A protein surface that mixes greasy side chains with charged and polar ones sets a binder two tasks at once: it must cover the hydrocarbon while finding partners for the polar groups it takes away from water. The site considered here, on a helix-turn-helix domain-containing protein from Streptomyces, is such a surface, with methionine, isoleucine and leucine lying among arginines and histidines.

The target sequence is: MSTRTYRLEDPGLLRRLMQRTGDGRAVSIRGLAEATGVHHSTIGHLLTGQQETASEDLAQAIADRVGVDLAILWIQDGRTARSLRRLVMTA

The starting binder is a nanobody (VHH) of 124 residues: QVQLQESGGGLVQAGESLRLSCAASGGTFSVNSMGWFRQAPGKEREFVASIILSSGSTYAMDFVKGRFTISRDNSKNTLYLQMNSLKPEDTAVYYCAASLDDEPTTEEWYYFYWGQGTQVTVSS

Predicted starting complex, target first:
Amino acid sequence: MSTRTYRLEDPGLLRRLMQRTGDGRAVSIRGLAEATGVHHSTIGHLLTGQQETASEDLAQAIADRVGVDLAILWIQDGRTARSLRRLVMTA
Amino acid sequence: QVQLQESGGGLVQAGESLRLSCAASGGTFSVNSMGWFRQAPGKEREFVASIILSSGSTYAMDFVKGRFTISRDNSKNTLYLQMNSLKPEDTAVYYCAASLDDEPTTEEWYYFYWGQGTQVTVSS
Repeated sequence: MSTRTYRLEDPGLLRRLMQRTGDGRAVSIRGLAEATGVHHSTIGHLLTGQQETASEDLAQAIADRVGVDLAILWIQDGRTARSLRRLVMTA
Repeated sequence: QVQLQESGGGLVQAGESLRLSCAASGGTFSVNSMGWFRQAPGKEREFVASIILSSGSTYAMDFVKGRFTISRDNSKNTLYLQMNSLKPEDTAVYYCAASLDDEPTTEEWYYFYWGQGTQVTVSS
């Protein structure tokens, strides 16, 4: 079991990527849930912001299915202040 | 990209009927279900009714049971909501919405495409 968690900083970006993935095809909420091995309500809660974090495995699977690098969608939770400062300044 | 445009809203008196329309355009090929939501002043937006495009199956909330009918024109990309026996509590902005999933759901997060809304006002 992964001990790392990742934070989904922009649920709207995930929604837009689901509408048009890296190969140009859409993926539904149930389609993403099936591809990532979670219940569709988990995907729904990530999209609403009710769930802010995911395991490393889930975060990577979501990124893979929508066709982006992990770091496009996710920030590792609990990173050092130096790492967080860099991400904030580049955003 | 899918675009939705509602029409047919207006002011009516209690007991009257109104038909809302929603025109869908812009590459609707991934859309598998459509529905209607409404939002009364000071309230959260709530699900009204939906239709699964492949089967034609429809679903509606109990508060509109027997009064509202959702349908579509198969030869046109148009969704309808026939609203009969209107009550003042039906006053709201009505939104057309579309989903990539073809399962019935009342949850807004299933619907990725939304119209601008059309106002329905029912006076007593």

Residues are numbered sequentially along each chain, not by an antibody scheme. Every structure and every change in binding described here is computed rather than measured.

The starting nanobody meets the target through its CDR3 loop. Binder L100 lies against target A26 and S28, and D101 and E103 sit by target R30. Binder W109 and Y110 flank target I29, while F112 and Y113 reach target Q19. Each variant is compared with the baseline, the best design up to that point.

The first variant combines D101Y and F112W, and predicted affinity falls sharply. In the baseline, D101 hydrogen-bonds to target S28 and to the backbone of I29 and R30, while F112 nestles among target R15, M18, Q19, I29 and L47. The variant has no reliable bound structure. Both substitutions add bulk at closely surrounded positions, but their effects cannot be separated.

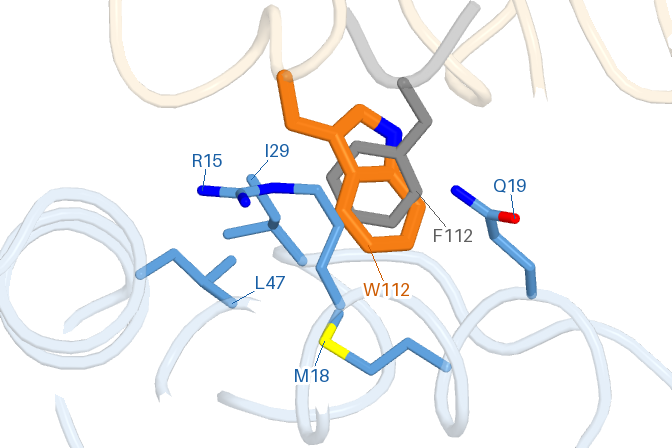
F112W is shown with target R15, M18, Q19, I29 and L47, with the old side chain gray, the new one orange and target residues blue. Here and below, any dashes link polar atoms that lie close in one sampled model; only those that persist from model to model count as bonds in the text.

Y111D makes a much poorer predicted binder. The tyrosine only grazes target R15, yet with aspartate in its place the model cannot settle on a binding mode. So light a contact does not explain the loss; the ring may instead support the shape of CDR3.

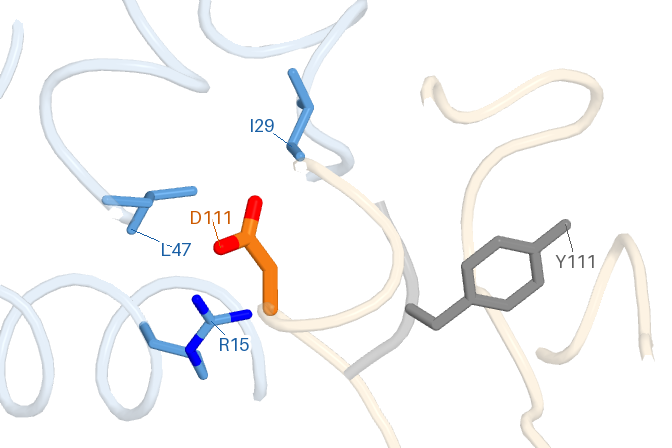
Y111D is overlaid on the baseline pose, near target R15, I29 and L47.

Together, Y110E and Y111L are predicted to impair binding severely. Binder Y110 had rested against target I29, R30 and H40, hydrogen-bonding to the last two, and no dependable complex remains. Glutamate might seem a natural partner for arginine, but it lacks the ring's broad face, and the neighboring aromatic ring is removed along with it.

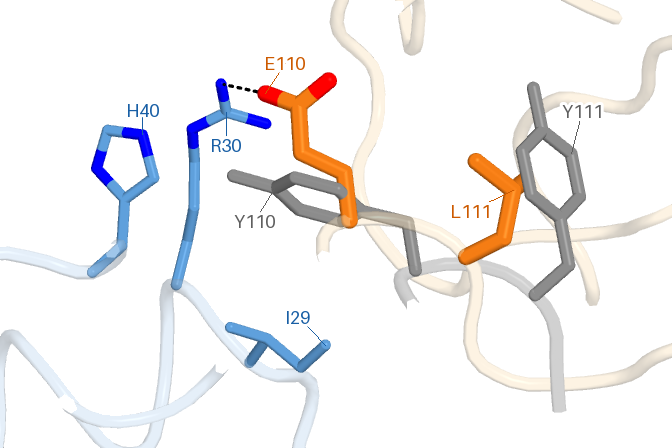
Y110E and Y111L are shown with target I29, R30 and H40.

With S33G, in CDR1, predicted affinity rises. Neither serine nor glycine makes a lasting contact with the target, so the cause is presumably indirect, perhaps extra room or backbone freedom within the nanobody. S33G enters the baseline.

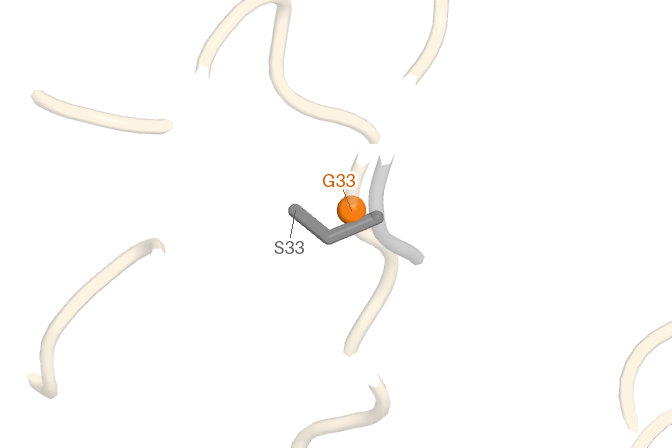
S33G is shown with no target residue close enough to draw.

For L100P, D101N and Y110E, the predicted effect is strongly negative, and the binder's placement becomes uncertain. Proline restricts the backbone where leucine lay against target A26 and S28. Asparagine keeps the size of D101 but loses its charge, and glutamate again removes the ring beside target I29 and H40. Any of these could contribute.

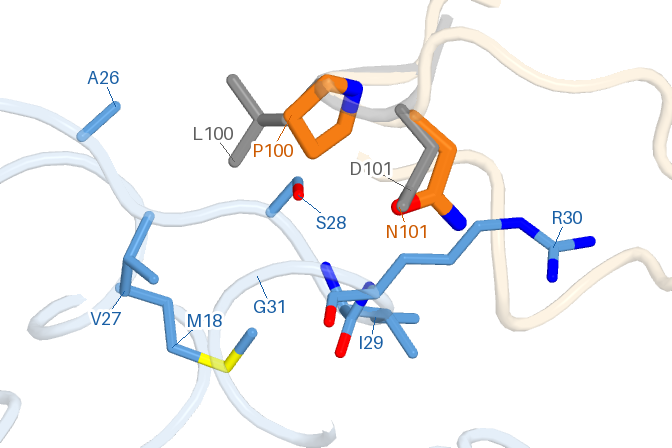
D101N and L100P are overlaid on the baseline pose, with target M18 and the stretch from A26 to G31.

The variant carrying G33Q and W109F is a poorer predicted binder. Position 33 still has no steady partner. At 109, the smaller ring keeps target I29, G44 and T48 and gains a backbone hydrogen bond to R15, but loses S41. Binder D101 also loses its hydrogen bond to target S28. The cost could come from the ring change, from giving up the favorable glycine, or from both.

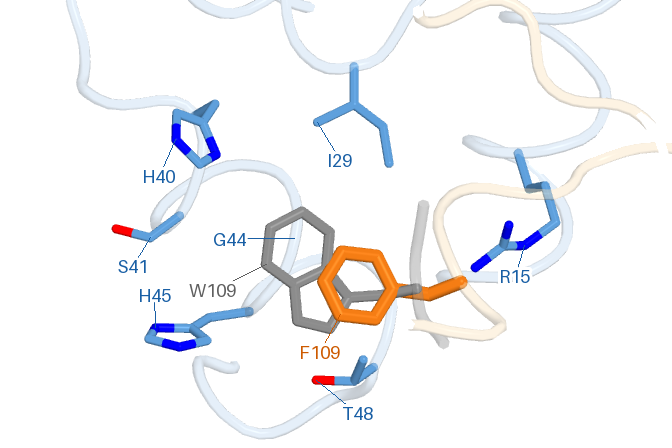
W109F is shown with target R15, I29, H40, S41, G44, H45 and T48.

Predicted affinity drops steeply with Y110V and F112V, and no convincing complex is found. Both original rings touch target I29, with Y110 extending to H40 and F112 to M18 and L47. Valine is hydrophobic but short, so it probably cannot span these surfaces, and it has no hydroxyl to offer H40.

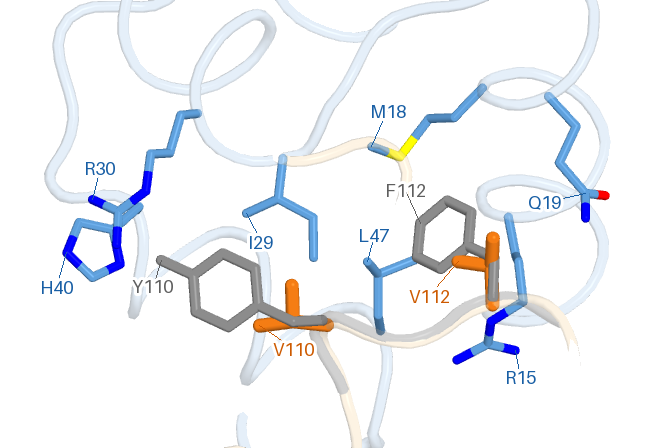
F112V and Y110V are overlaid on the baseline pose, among target R15, M18, Q19, I29, R30, H40 and L47.

E108P with W109F is predicted to impair binding. Position 108 makes no sustained contact as either residue, and phenylalanine again keeps target I29, G44 and T48 while losing S41. The repetition suggests that a smaller ring with no polar group suits this spot less well than tryptophan, although proline may also disturb the loop.

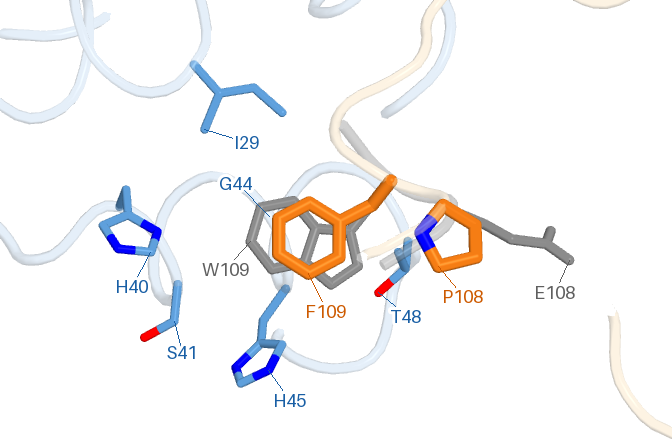
W109F and E108P are shown with target I29, H40, S41, G44, H45 and T48.

E103G, T105S and Y113F together give a better predicted binder. The backbone hydrogen bond from position 103 to target R30 dwindles to a glancing touch, but the arginine finds other partners. Binder S105 hydrogen-bonds to it, which threonine did not, the P104 backbone does likewise, and D101 now forms a salt bridge with it. F113 lies against target Q19 just as tyrosine did. The loop appears to fit better around R30, though no single substitution can claim the gain, and all three are carried forward.

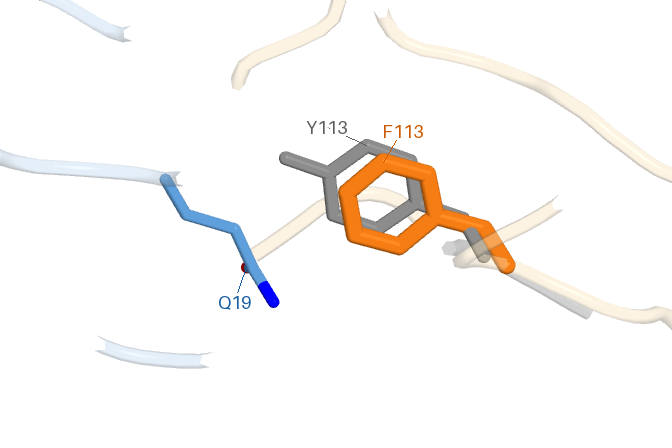
Y113F is shown beside target Q19.

The predicted effect of Y110K is strongly negative. The tyrosine had leaned on target I29 and R30 and hydrogen-bonded to R30 and H40; with lysine, the model finds no trustworthy arrangement. Because this substitution stands alone, it shows that position 110 itself matters. Losing the ring and placing a positive charge beside an arginine are both plausible causes.

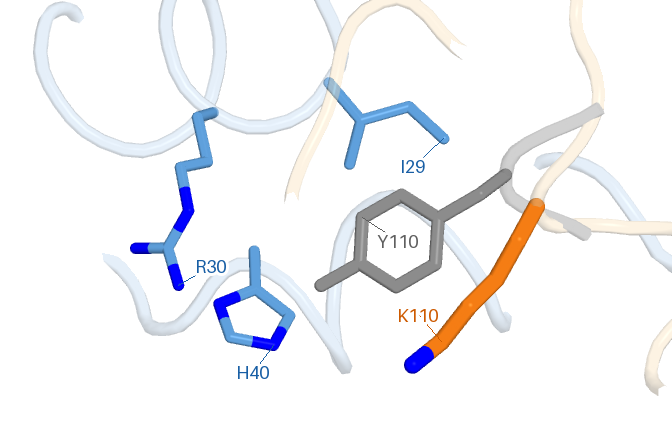
Y110K is shown with target I29, R30 and H40.

S55G and W109Y are predicted to improve binding. Position 55, in CDR2, has no regular contact before or after. Tyrosine at 109 keeps target I29 and G44, trades S41 and T48 for H45, and hydrogen-bonds to H40, which binder Y110 now also rests against. Tyrosine offers a hydroxyl that phenylalanine lacks, which may explain why this smaller ring fares differently, though S55G could share the credit. Both join the baseline.

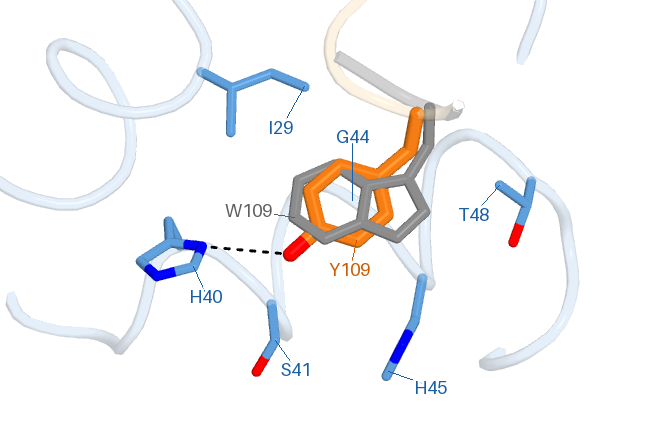
W109Y is shown with target I29, H40, S41, G44, H45 and T48.

D101F yields a far poorer predicted binder, with no well-defined complex. Aspartate's compact carboxylate can accept hydrogen bonds from target S28 and the backbone of I29 and R30 while pairing with the charge of R30. Phenylalanine can do none of this and needs more room. The result suggests that D101Y alone could have accounted for the first variant's loss.

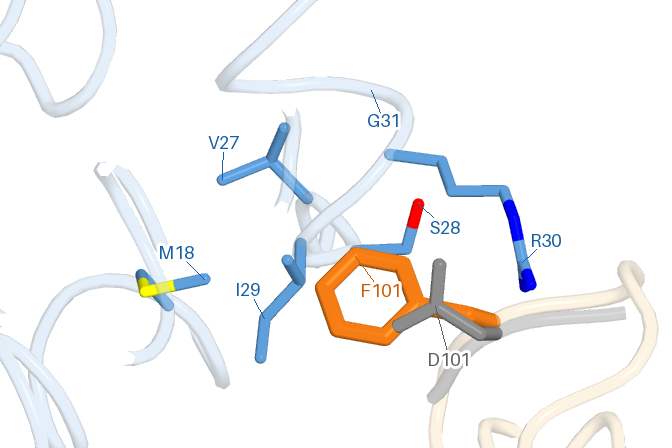
D101F is overlaid on the baseline pose, with target M18, V27, S28, I29, R30 and G31.

When G103A accompanies F112S, predicted affinity falls a long way. Serine hydrogen-bonds to target R15 but gives up the ring's nonpolar contact with M18, I29 and L47. A103 gains a backbone hydrogen bond to target R30, while P104 and S105 lose theirs. Binder Y109 exchanges its bond to target H40 for a backbone bond to R15 and contact with T48. The new polar contacts apparently cannot repay an uncovered hydrophobic patch and a disrupted network.

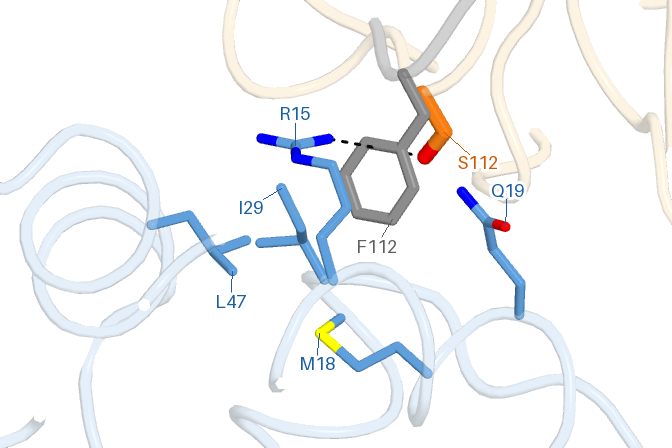
F112S is shown with target R15, M18, Q19, I29 and L47.

The combination of S30G, Y109D and Y110W is predicted to impair binding greatly, and its position on the target is unresolved. Binder S30, in CDR1, had only brushed target A26. The likelier trouble lies with the tyrosines: aspartate puts a charge where a ring covered target I29 and G44, and tryptophan brings more bulk and different hydrogen-bonding geometry to R30 and H40.

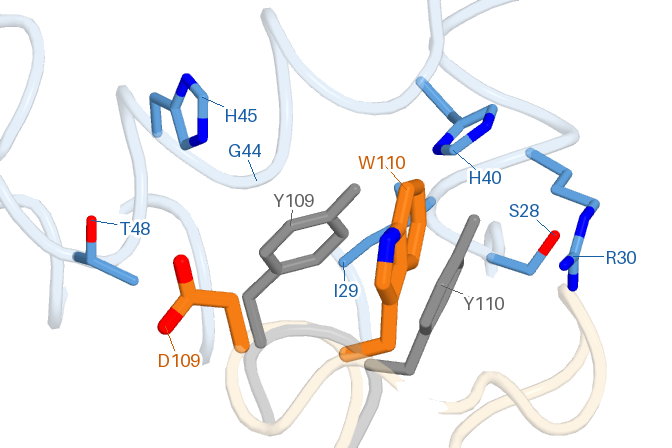
Y109D and Y110W are overlaid on the baseline pose, with target S28, I29, R30, H40, G44, H45 and T48.

S105P with Y109W has a negative predicted effect. Tryptophan recovers its earlier contacts, including target S41 and T48, but forfeits H45 and the hydrogen bond to H40. Proline has no hydroxyl to offer target R30, and the P104 backbone lets go of that arginine too. Broader ring contact does not seem to make up for these lost hydrogen bonds.

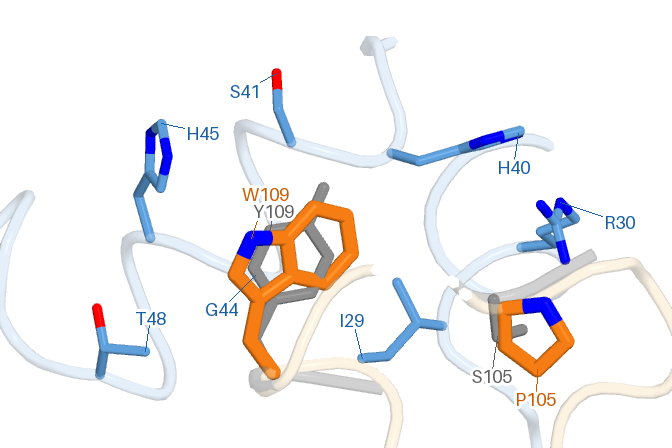
Y109W and S105P are shown with target I29, R30, H40, S41, G44, H45 and T48.

Predicted affinity falls with F113Q. Glutamine does not maintain the ring's contact with target Q19, and neighboring F112 loses touch with target M18, I29 and L47. Binder Y109 and Y111 gain backbone hydrogen bonds to target R15 without rescuing the result. A ring at 113, whether tyrosine or phenylalanine, may help hold F112 in its seat.

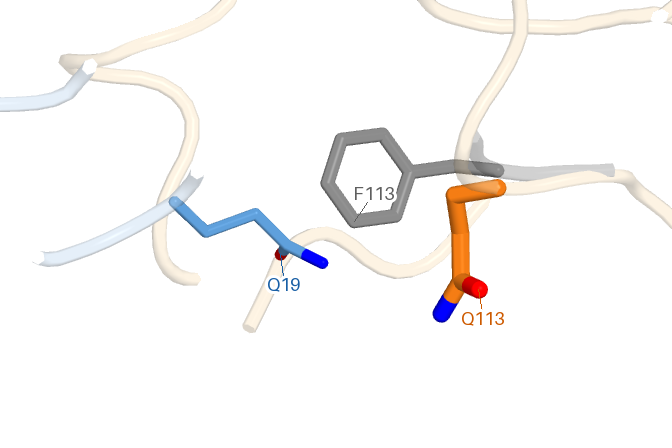
F113Q is shown beside target Q19.

Y109M, Y110F and F112W make a much poorer predicted binder. Methionine touches target H40 and G44 but loses I29, H45 and the hydrogen bond to H40. F110 keeps tyrosine's neighbors but not its hydrogen bonds, and W112 meets the same target residues as phenylalanine. Binder D101 loses its salt bridge to target R30 and its side-on contact with I29. With much of the nonpolar contact intact, the missing polar interactions are a likely cause.

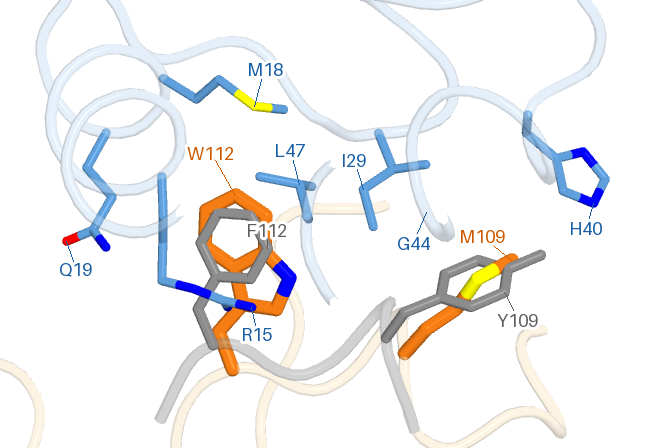
F112W and Y109M are shown with target R15, M18, Q19, I29, H40, G44 and L47.

Y109L, Y110T and F112D are predicted to impair binding heavily, leaving no credible bound structure. All the rings that surrounded target I29 disappear at once, and a carboxylate replaces the one facing M18 and L47. Burying a charge there would probably be costly, even with target R15 nearby.

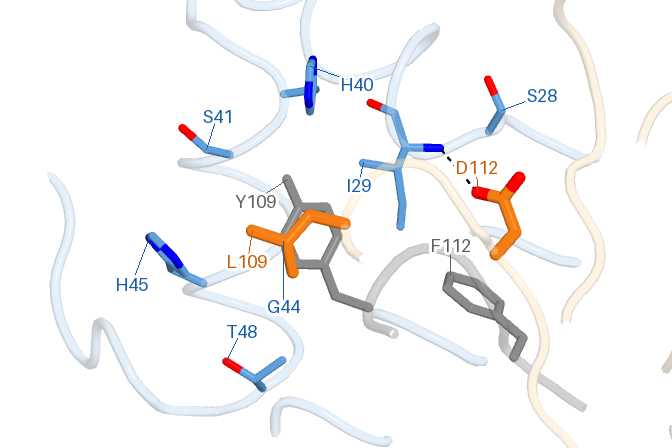
Y109L and F112D are shown with target S28, I29, H40, S41, G44, H45 and T48.

With Y109T and F113D, predicted affinity falls sharply and the binding mode is again uncertain. Threonine is probably too short to reproduce tyrosine's reach across target I29, G44, H45 and H40. Aspartate removes the ring beside target Q19, as the unfavorable glutamine did.

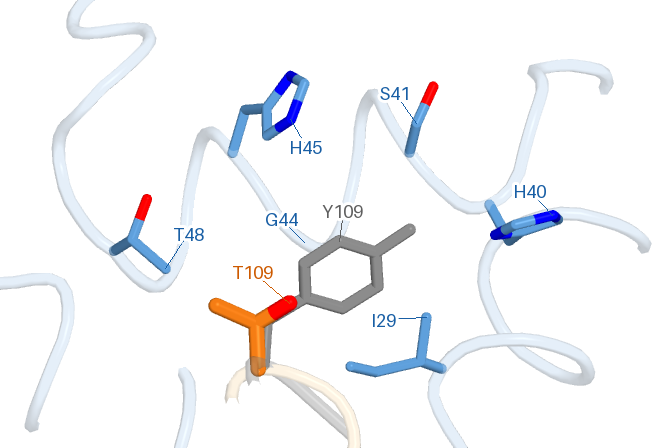
Y109T is overlaid on the baseline pose, with target I29, H40, S41, G44, H45 and T48.

The best design is therefore the baseline carrying S33G, S55G, E103G, T105S, W109Y and Y113F. It is a far better predicted binder than the starting nanobody, and its interface is modelled with confidence.

Its sequence is: QVQLQESGGGLVQAGESLRLSCAASGGTFSVNGMGWFRQAPGKEREFVASIILSGGSTYAMDFVKGRFTISRDNSKNTLYLQMNSLKPEDTAVYYCAASLDDGPSTEEYYYFFWGQGTQVTVSS

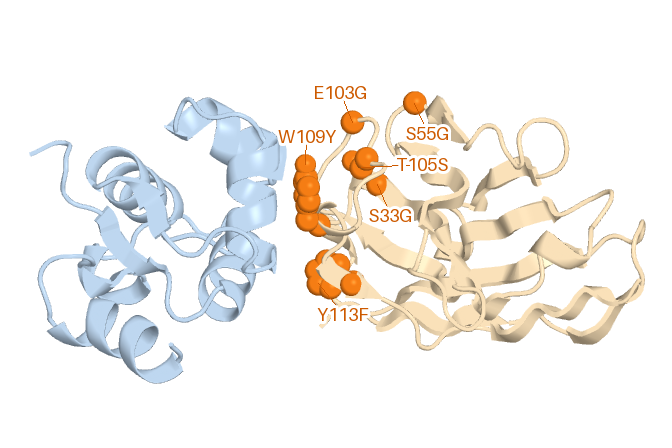
The final complex is shown with the target pale blue, the binder pale orange and the side chains that differ from the start as orange spheres.

The predictions favor a CDR3 that surrounds target I29 with aromatic rings and supplies polar partners to target R30 and H40. Binder position 101 calls for a small, negatively charged aspartate beside target S28, I29 and R30, supported by the P104 backbone and a serine at 105. Tyrosines at 109 and 110 combine flat surfaces with hydrogen bonding. Phenylalanine at 112 covers target M18, I29 and L47, with a ring at 113 against Q19 and L100 lying along Q19 and S28. Glycine is favored at 33, and at 55 and 103 as part of combined changes.

The predictions argue against a bulky ring at 101, a charge at 110 or 111, and short or polar replacements for the rings at 109, 112 and 113, although much of this evidence comes from substitutions made together. New hydrogen bonds to target R15 appear in poorer variants, so they are no apparent substitute for covering the hydrophobic patch and satisfying R30 and H40.